Engineer: The target is the carrier domain of nonribosomal peptide synthetase easA from Emericella nidulans.

Target sequence: TNNEVVEKDIREICAEVLRRPVGKIKLDKSFIAQGGDSLLAIKLMARCGEAGYTITINDMLQATSIRELCQSVKLAE

Starting minibinder: SHEEIIETLRSKLRREPDLPEDEKELAEALISLFENGETNPISLEELEFLKEAYERFLSDKDDEEAFEFIKEIFQLIFDFFKKNGGFRFRKNQ

Backbone model:
């Protein structure tokens, strides 16, 4: 999977979940550091799954940035 | 089992045809969490993550009784992990 495509897609989904313009979503910061919380993270994981990107609770807990989160993503079957 | 809780949650969702869309979306998100993840064994950190999401859900709600379905879903998830041995420390290696 092209990492740049994954980053673009997930950044857009983060923007939708956080209700912020996509330009305000920083790839070098975590979802939580940008106003997310555990409930919003569950919504992020679900929407990413709909787009074909599997993210687990452990992936969310381990990632220190959106870029790192994108590196852990698995393509859904 | 993992498959049993998924079917239980989906059966409950099917029996709520008039659920508000935001509650339906959250319920579907919680169910897909089990479908996409291998949740056994669950760590203390993962369990605390779910507890935080529940607390945030409760804090976002008004006096609306309609949210009792989502509360029940979270409770079933917590009961599953506490009662069925899905709670383990990762030092079991």
């Amino acid at each position: 999977t092209n990492n740049e495509v994954v980053e673009k897609d997930i950044r857009e989904i983060c923007a939708e979940v956080l209700r912020r313009p996509v330009g305000k979503i920083k790839l070098d910061k975590s979802f939580i550091a940008q106003g997310g919380d555990s409930l919003l993270a569950i919504k992020l994981m679900a929407r990413c799954g709909e787009a074909g990107y599997t993210i687990t609770i452990n992936d969310m807990l381990q990632a220190t940035s959106i870029r790192e989160l994108c590196q852990s993503v698995k393509l859904a079957e | 089992s993992h498959e049993e809780i998924i079917e239980t949650l989906r059966s409950k969702l099917r029996r709520e045809p008039d659920l508000p869309e935001d509650e339906k979306e959250l319920a579907e998100a919680l169910i897909s969490l089990f479908e996409n993840g291998e949740t056994n064994p669950i760590s203390l950190e993962e369990l605390e993550f779910l507890k935080e999401a529940y607390e945030r859900f409760l804090s976002d709600k008004d006096d609306e009784e309609a949210f009792e379905f989502i509360k029940e879903i979270f409770q079933l998830i917590f009961d599953f992990f506490k009662k069925n041995g899905g709670f383990r420390f990762r030092k079991n290696q």

Analyst: All structures and binding outcomes here are computed, and none is measured.

Engineer: What does L30→M/E45→R/L50→G do in the binder's second and third helices?

Analyst: It is predicted to destabilize the complex severely. Originally L30 rests on target I42, E45 on L61 and L50 on I57, but the variant has no reliable pose. Glycine removes a hydrophobic side chain and favors helices poorly, making it a suspect, though any swap could contribute.

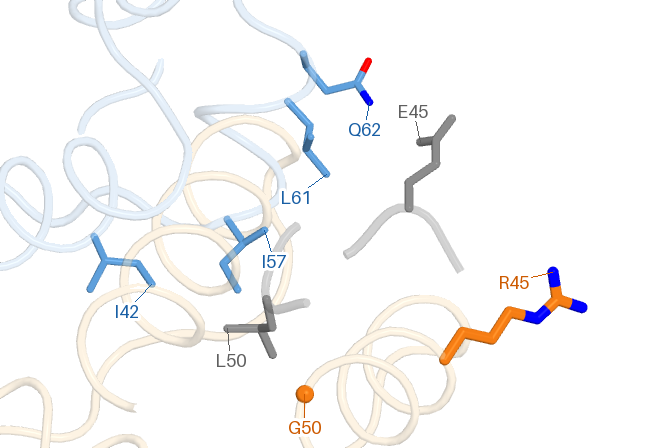
E45→R and L50→G overlaid on the earlier pose near target I42, I57, L61 and Q62, with old side chains gray, new ones orange and target residues blue. Each close-up shows one of several predicted models, with close polar atoms joined by dashes; the text follows the consensus of the predictions, so the two can differ.

Engineer: And L33→I, in helix 2 of the starting binder?

Analyst: Predicted binding is essentially unchanged. Leucine touches target M45 and I57, while isoleucine touches I42 and I57, apparently an even trade of hydrophobic contacts. The starting design stays.

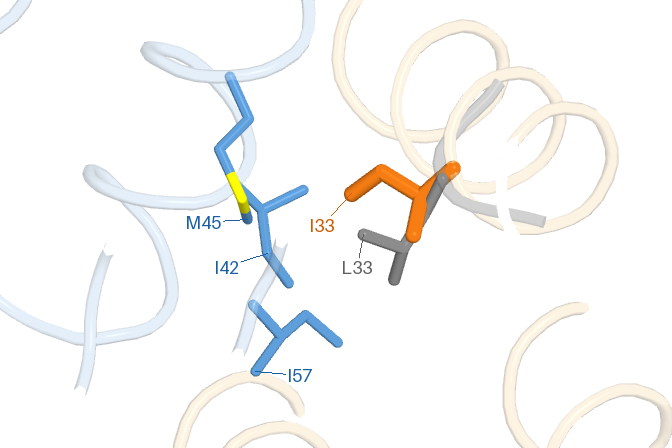
L33→I beside target I42, M45 and I57.

Engineer: Suppose it comes with a helix 3 swap, as L33→I/E52→D?

Analyst: The pair is predicted to strengthen binding and becomes the best design so far. I33 reaches target I42, M45 and I57. D52 keeps glutamate's hydrogen bond to target S38 and also packs against it, while the backbone of binder A53 gains a hydrogen bond to that serine. Since L33→I alone is neutral, the shorter acid probably helps by letting the helix sit closer, although it may need I33.

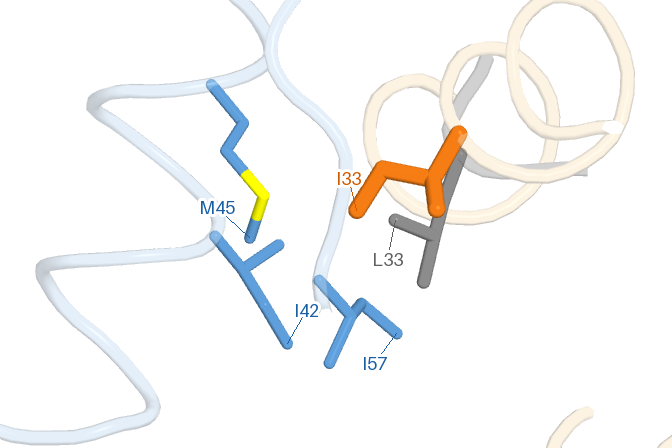
L33→I with target I42, M45 and I57.

Engineer: What about adding E28→T/G37→S in helix 2?

Analyst: This is predicted to stabilize the complex, so both swaps carry forward. Neither position touches the target consistently, before or after. Binder E46 gains a hydrogen bond to the backbone of target N58, but the contacts don't reveal how either swap brings that about.

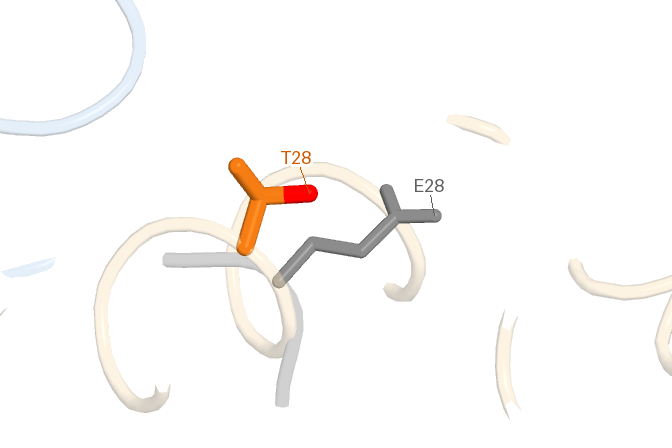
E28→T, with no target residue near enough to draw.

Engineer: How does E21→R fare, early in helix 2?

Analyst: It is predicted to strengthen binding and is kept. E21 sits near target E50, acid beside acid. Arginine removes that likely repulsion, though it lies near another positive charge, target R47. Binder E25 also now packs against R47.

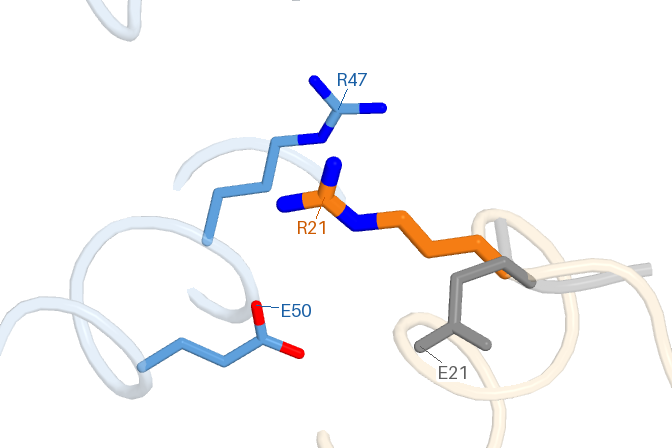
E21→R near target R47 and E50.

Engineer: In helix 3, what happens with E46→H/D52→Q?

Analyst: The variant is predicted to weaken binding sharply and is dropped. H46 still touches target I57 but lacks the hydrogen bond to N58's backbone. Q52 bonds to target S38 without packing against it, and binder A53 loses its bond there. Target I42 also trades binder L30 for F49. This fits a preference for a short residue at 52, but H46 could share the blame.

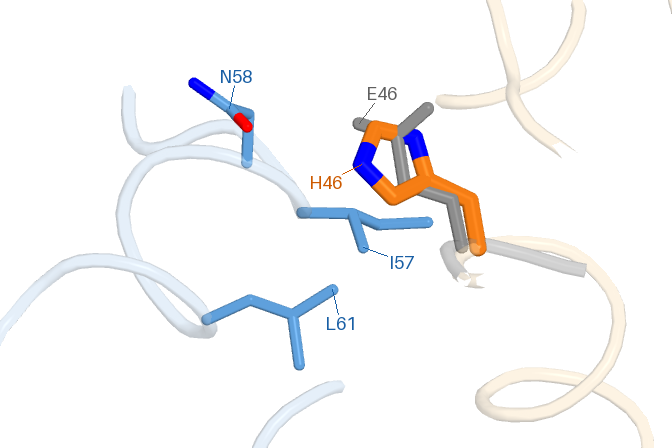
E46→H beside target I57, N58 and L61.

Engineer: What if binder position 21 becomes aromatic, with R21→Y?

Analyst: That is predicted to destabilize the complex greatly, so arginine stays. Tyrosine only grazes target R47 and E50. It removes the like-charge pairing with R47 yet does worse, suggesting that a long, positive side chain near E50 is worth that cost.

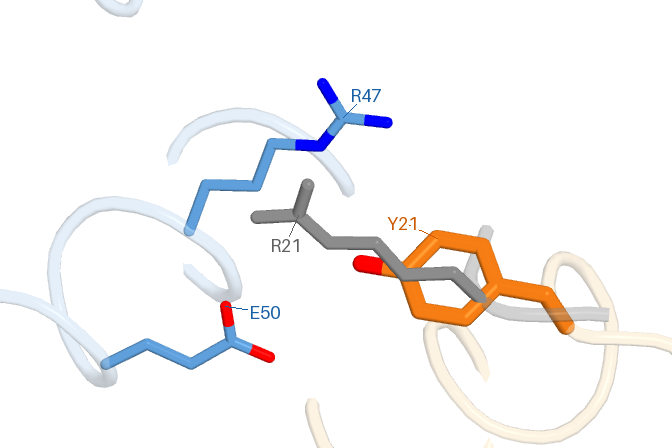
R21→Y near target R47 and E50.

Engineer: How about K24→R/E25→D in helix 2, together with E45→K in helix 3?

Analyst: Together they are predicted to strengthen binding, giving a new best design so far. Position 24 has no lasting target contact either way. D25 keeps the salt bridge to target R47, remains near E50, and packs on A46 instead of R47. K45 only brushes target L61, where glutamate packed. Meanwhile binder R21 settles against R47, and binder D22 gains packing and a salt bridge with K43. Better charge pairing may explain the gain, but no single swap can be credited.

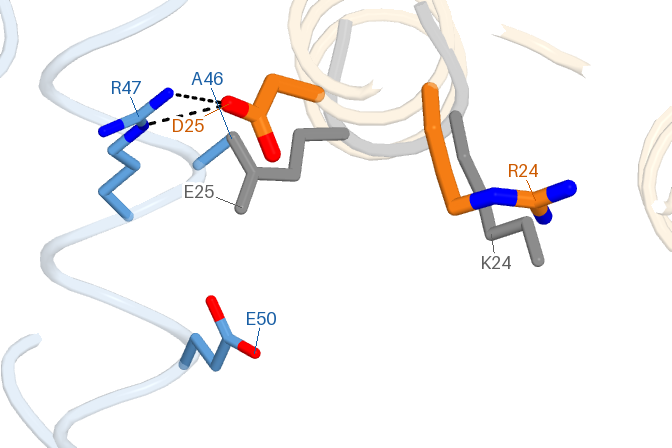
E25→D and K24→R near target A46, R47 and E50.

Engineer: What comes of R14→E/R88→T, in the binder's first helix and a loop?

Analyst: They are predicted to weaken binding substantially and are discarded. Neither position has a steady target contact in either design. Even so, binder R21 loses its packing on R47 and D22 its hold on K43, while N36 gains target T56 and F49 gains I42. Losing two positive charges might shift the binder's fold or pose, but the cause is unclear.

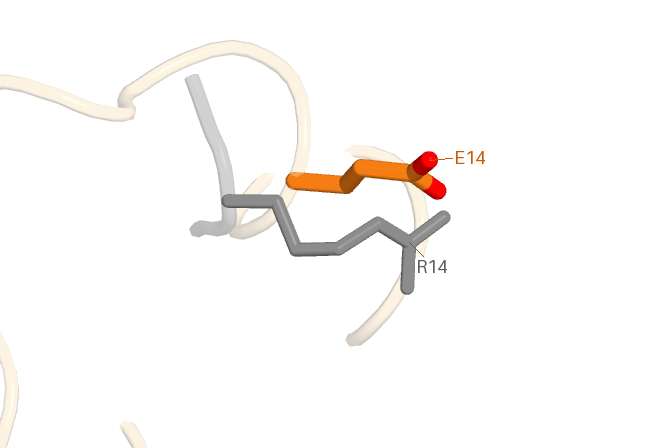
R14→E with the old binder overlaid on the new pose and no target residue within drawing range.

Engineer: And F57→H, in helix 3?

Analyst: It is predicted to leave binding about the same. Both rings lie against target L39, so this spot seems to tolerate a more polar ring. F57 stays.

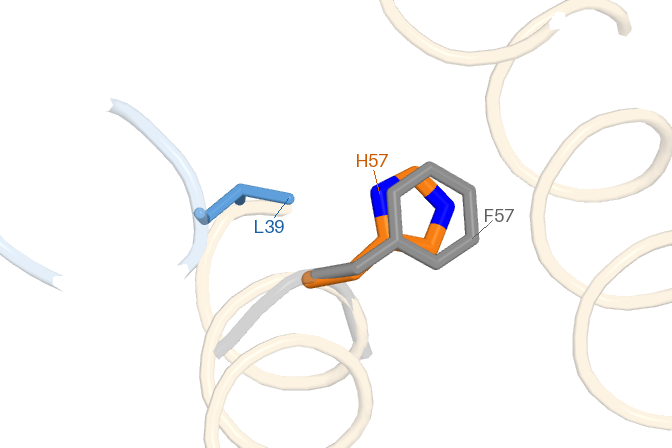
F57→H beside target L39.

Engineer: What does L26→T do in helix 2?

Analyst: Predicted stability hardly moves, and L26 is retained. Leucine packs against target L39, I42 and K43, whereas the smaller threonine only skims them. Those contacts apparently contribute less than their appearance suggests.

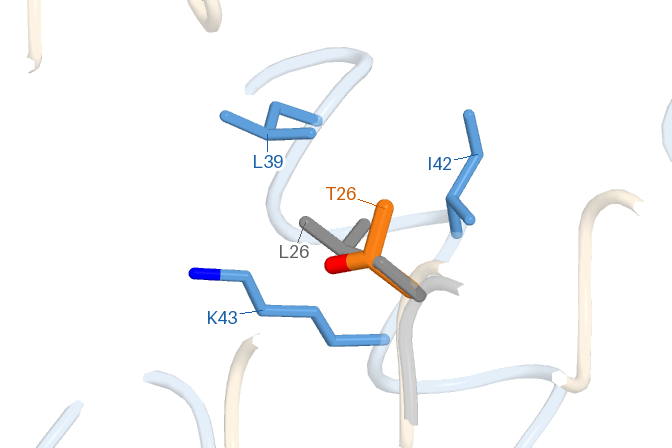
L26→T facing target L39, I42 and K43.

Engineer: What about K45→V/F49→N in helix 3?

Analyst: This is predicted to destabilize the complex heavily, leaving no dependable pose. K45 has only a glancing contact with target L61, but F49 lies against S38, A41, I57 and L61. A small polar amide probably cannot cover that mostly hydrophobic patch, though valine may contribute to the loss.

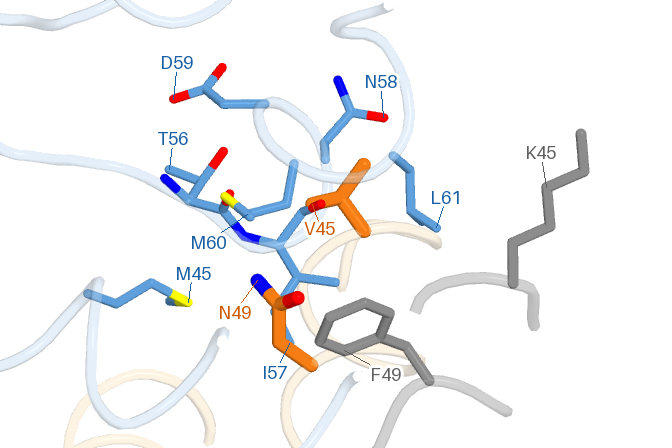
F49→N and K45→V overlaid on the earlier pose near target M45, I57 and L61.

Engineer: And F49→L/D52→W, on the same helix?

Analyst: The pair is predicted to weaken binding drastically, again without a trustworthy pose. Leucine is hydrophobic but lacks F49's broad ring, and tryptophan puts great bulk where D52 fits against target S38. Either could be responsible.

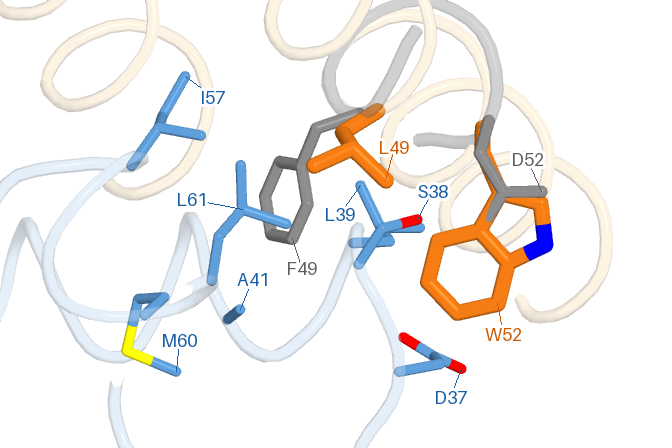
F49→L and D52→W overlaid on the earlier pose near target S38, A41, I57 and L61.

Engineer: How does K45→V/F49→W compare with the best design so far?

Analyst: It is predicted to weaken binding and is not kept. V45 brushes target L61 as lysine does, and W49 retains phenylalanine's partners while adding I42, so the contacts don't explain the loss. With V45 in both variants, tryptophan does better than asparagine, which suggests this patch prefers a large hydrophobic ring.

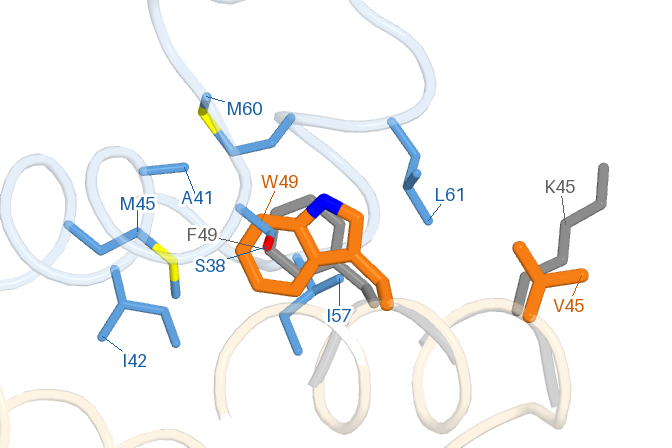
F49→W and K45→V near target S38, A41, I42, I57 and L61.

Engineer: What happens with L26→G/L50→H, across helices 2 and 3?

Analyst: They are predicted to destabilize the complex severely, and the pose becomes uncertain. Glycine removes the side chain facing target L39, I42 and K43 and may loosen the helix. Histidine brings polarity where L50 meets target I57. Both variants replacing L50 lose their pose, but neither isolates that swap.

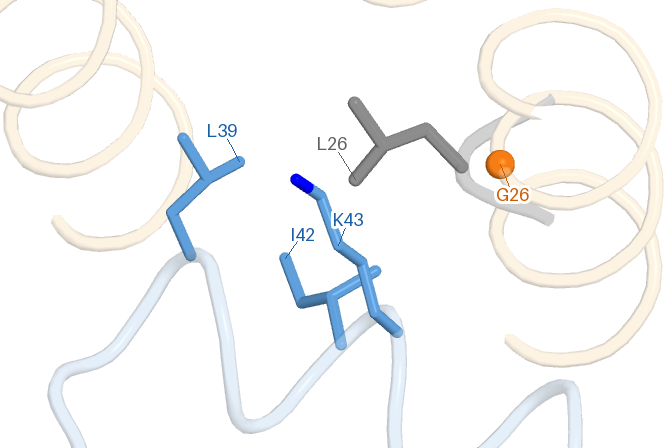
L26→G overlaid on the earlier pose near target L39, I42 and K43.

Engineer: And R21→I/F49→M, on those same helices?

Analyst: This variant is predicted to weaken binding greatly, with no convincing pose. In the best design so far, R21 packs on target R47 and forms a salt bridge with E50, a bond isoleucine cannot make. Flexible methionine also replaces F49's flat ring. Both losses plausibly matter.

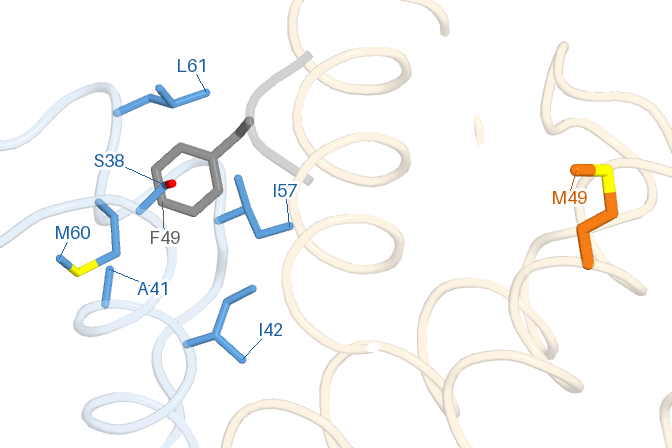
F49→M overlaid on the earlier pose near target S38, A41, I57 and L61.

Engineer: Which design is best overall?

Analyst: The one carrying E21→R/K24→R/E25→D/E28→T/L33→I/G37→S/E45→K/E52→D. It is predicted to bind far more strongly than the start, with a confidently modelled interface.

Final sequence: SHEEIIETLRSKLRREPDLPRDERDLATALISIFENSETNPISLKELEFLKDAYERFLSDKDDEEAFEFIKEIFQLIFDFFKKNGGFRFRKNQ

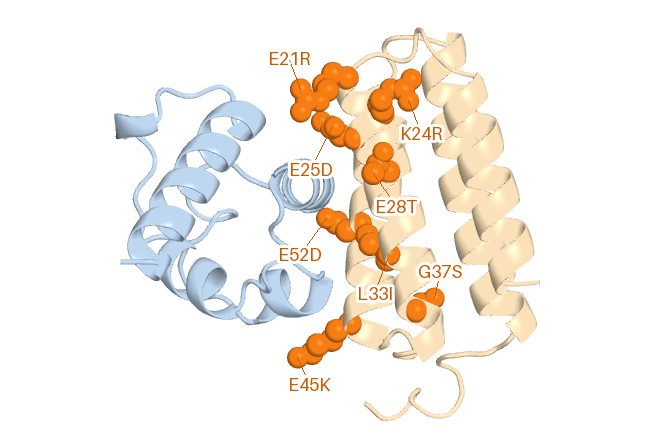
The whole final complex, with the target pale blue, the binder pale orange and side chains differing from the start as orange spheres.

Engineer: So what does this target want from a binder?

Analyst: The predictions favor hydrophobic cover for target A41, I57 and L61, provided by binder F49, with I33 and L50 also on I57. They favor a short hydrogen-bonding residue at binder 52, with D52 and the A53 backbone both engaging target S38. Around this core, charges pair up: binder R21 with target E50, D22 with R19, K43 and R47, D25 with R47, and R56 with D37. Binder positions 26 and 57, beside target L39, tolerate threonine and histidine respectively.

The predictions argue against an acid or tyrosine at binder 21. More tentatively, since these swaps come in combinations, they discourage replacing F49 or L50, enlarging D52, putting glycine in the contacting helices, or removing R14 and R88, even though those arginines make no steady target contact.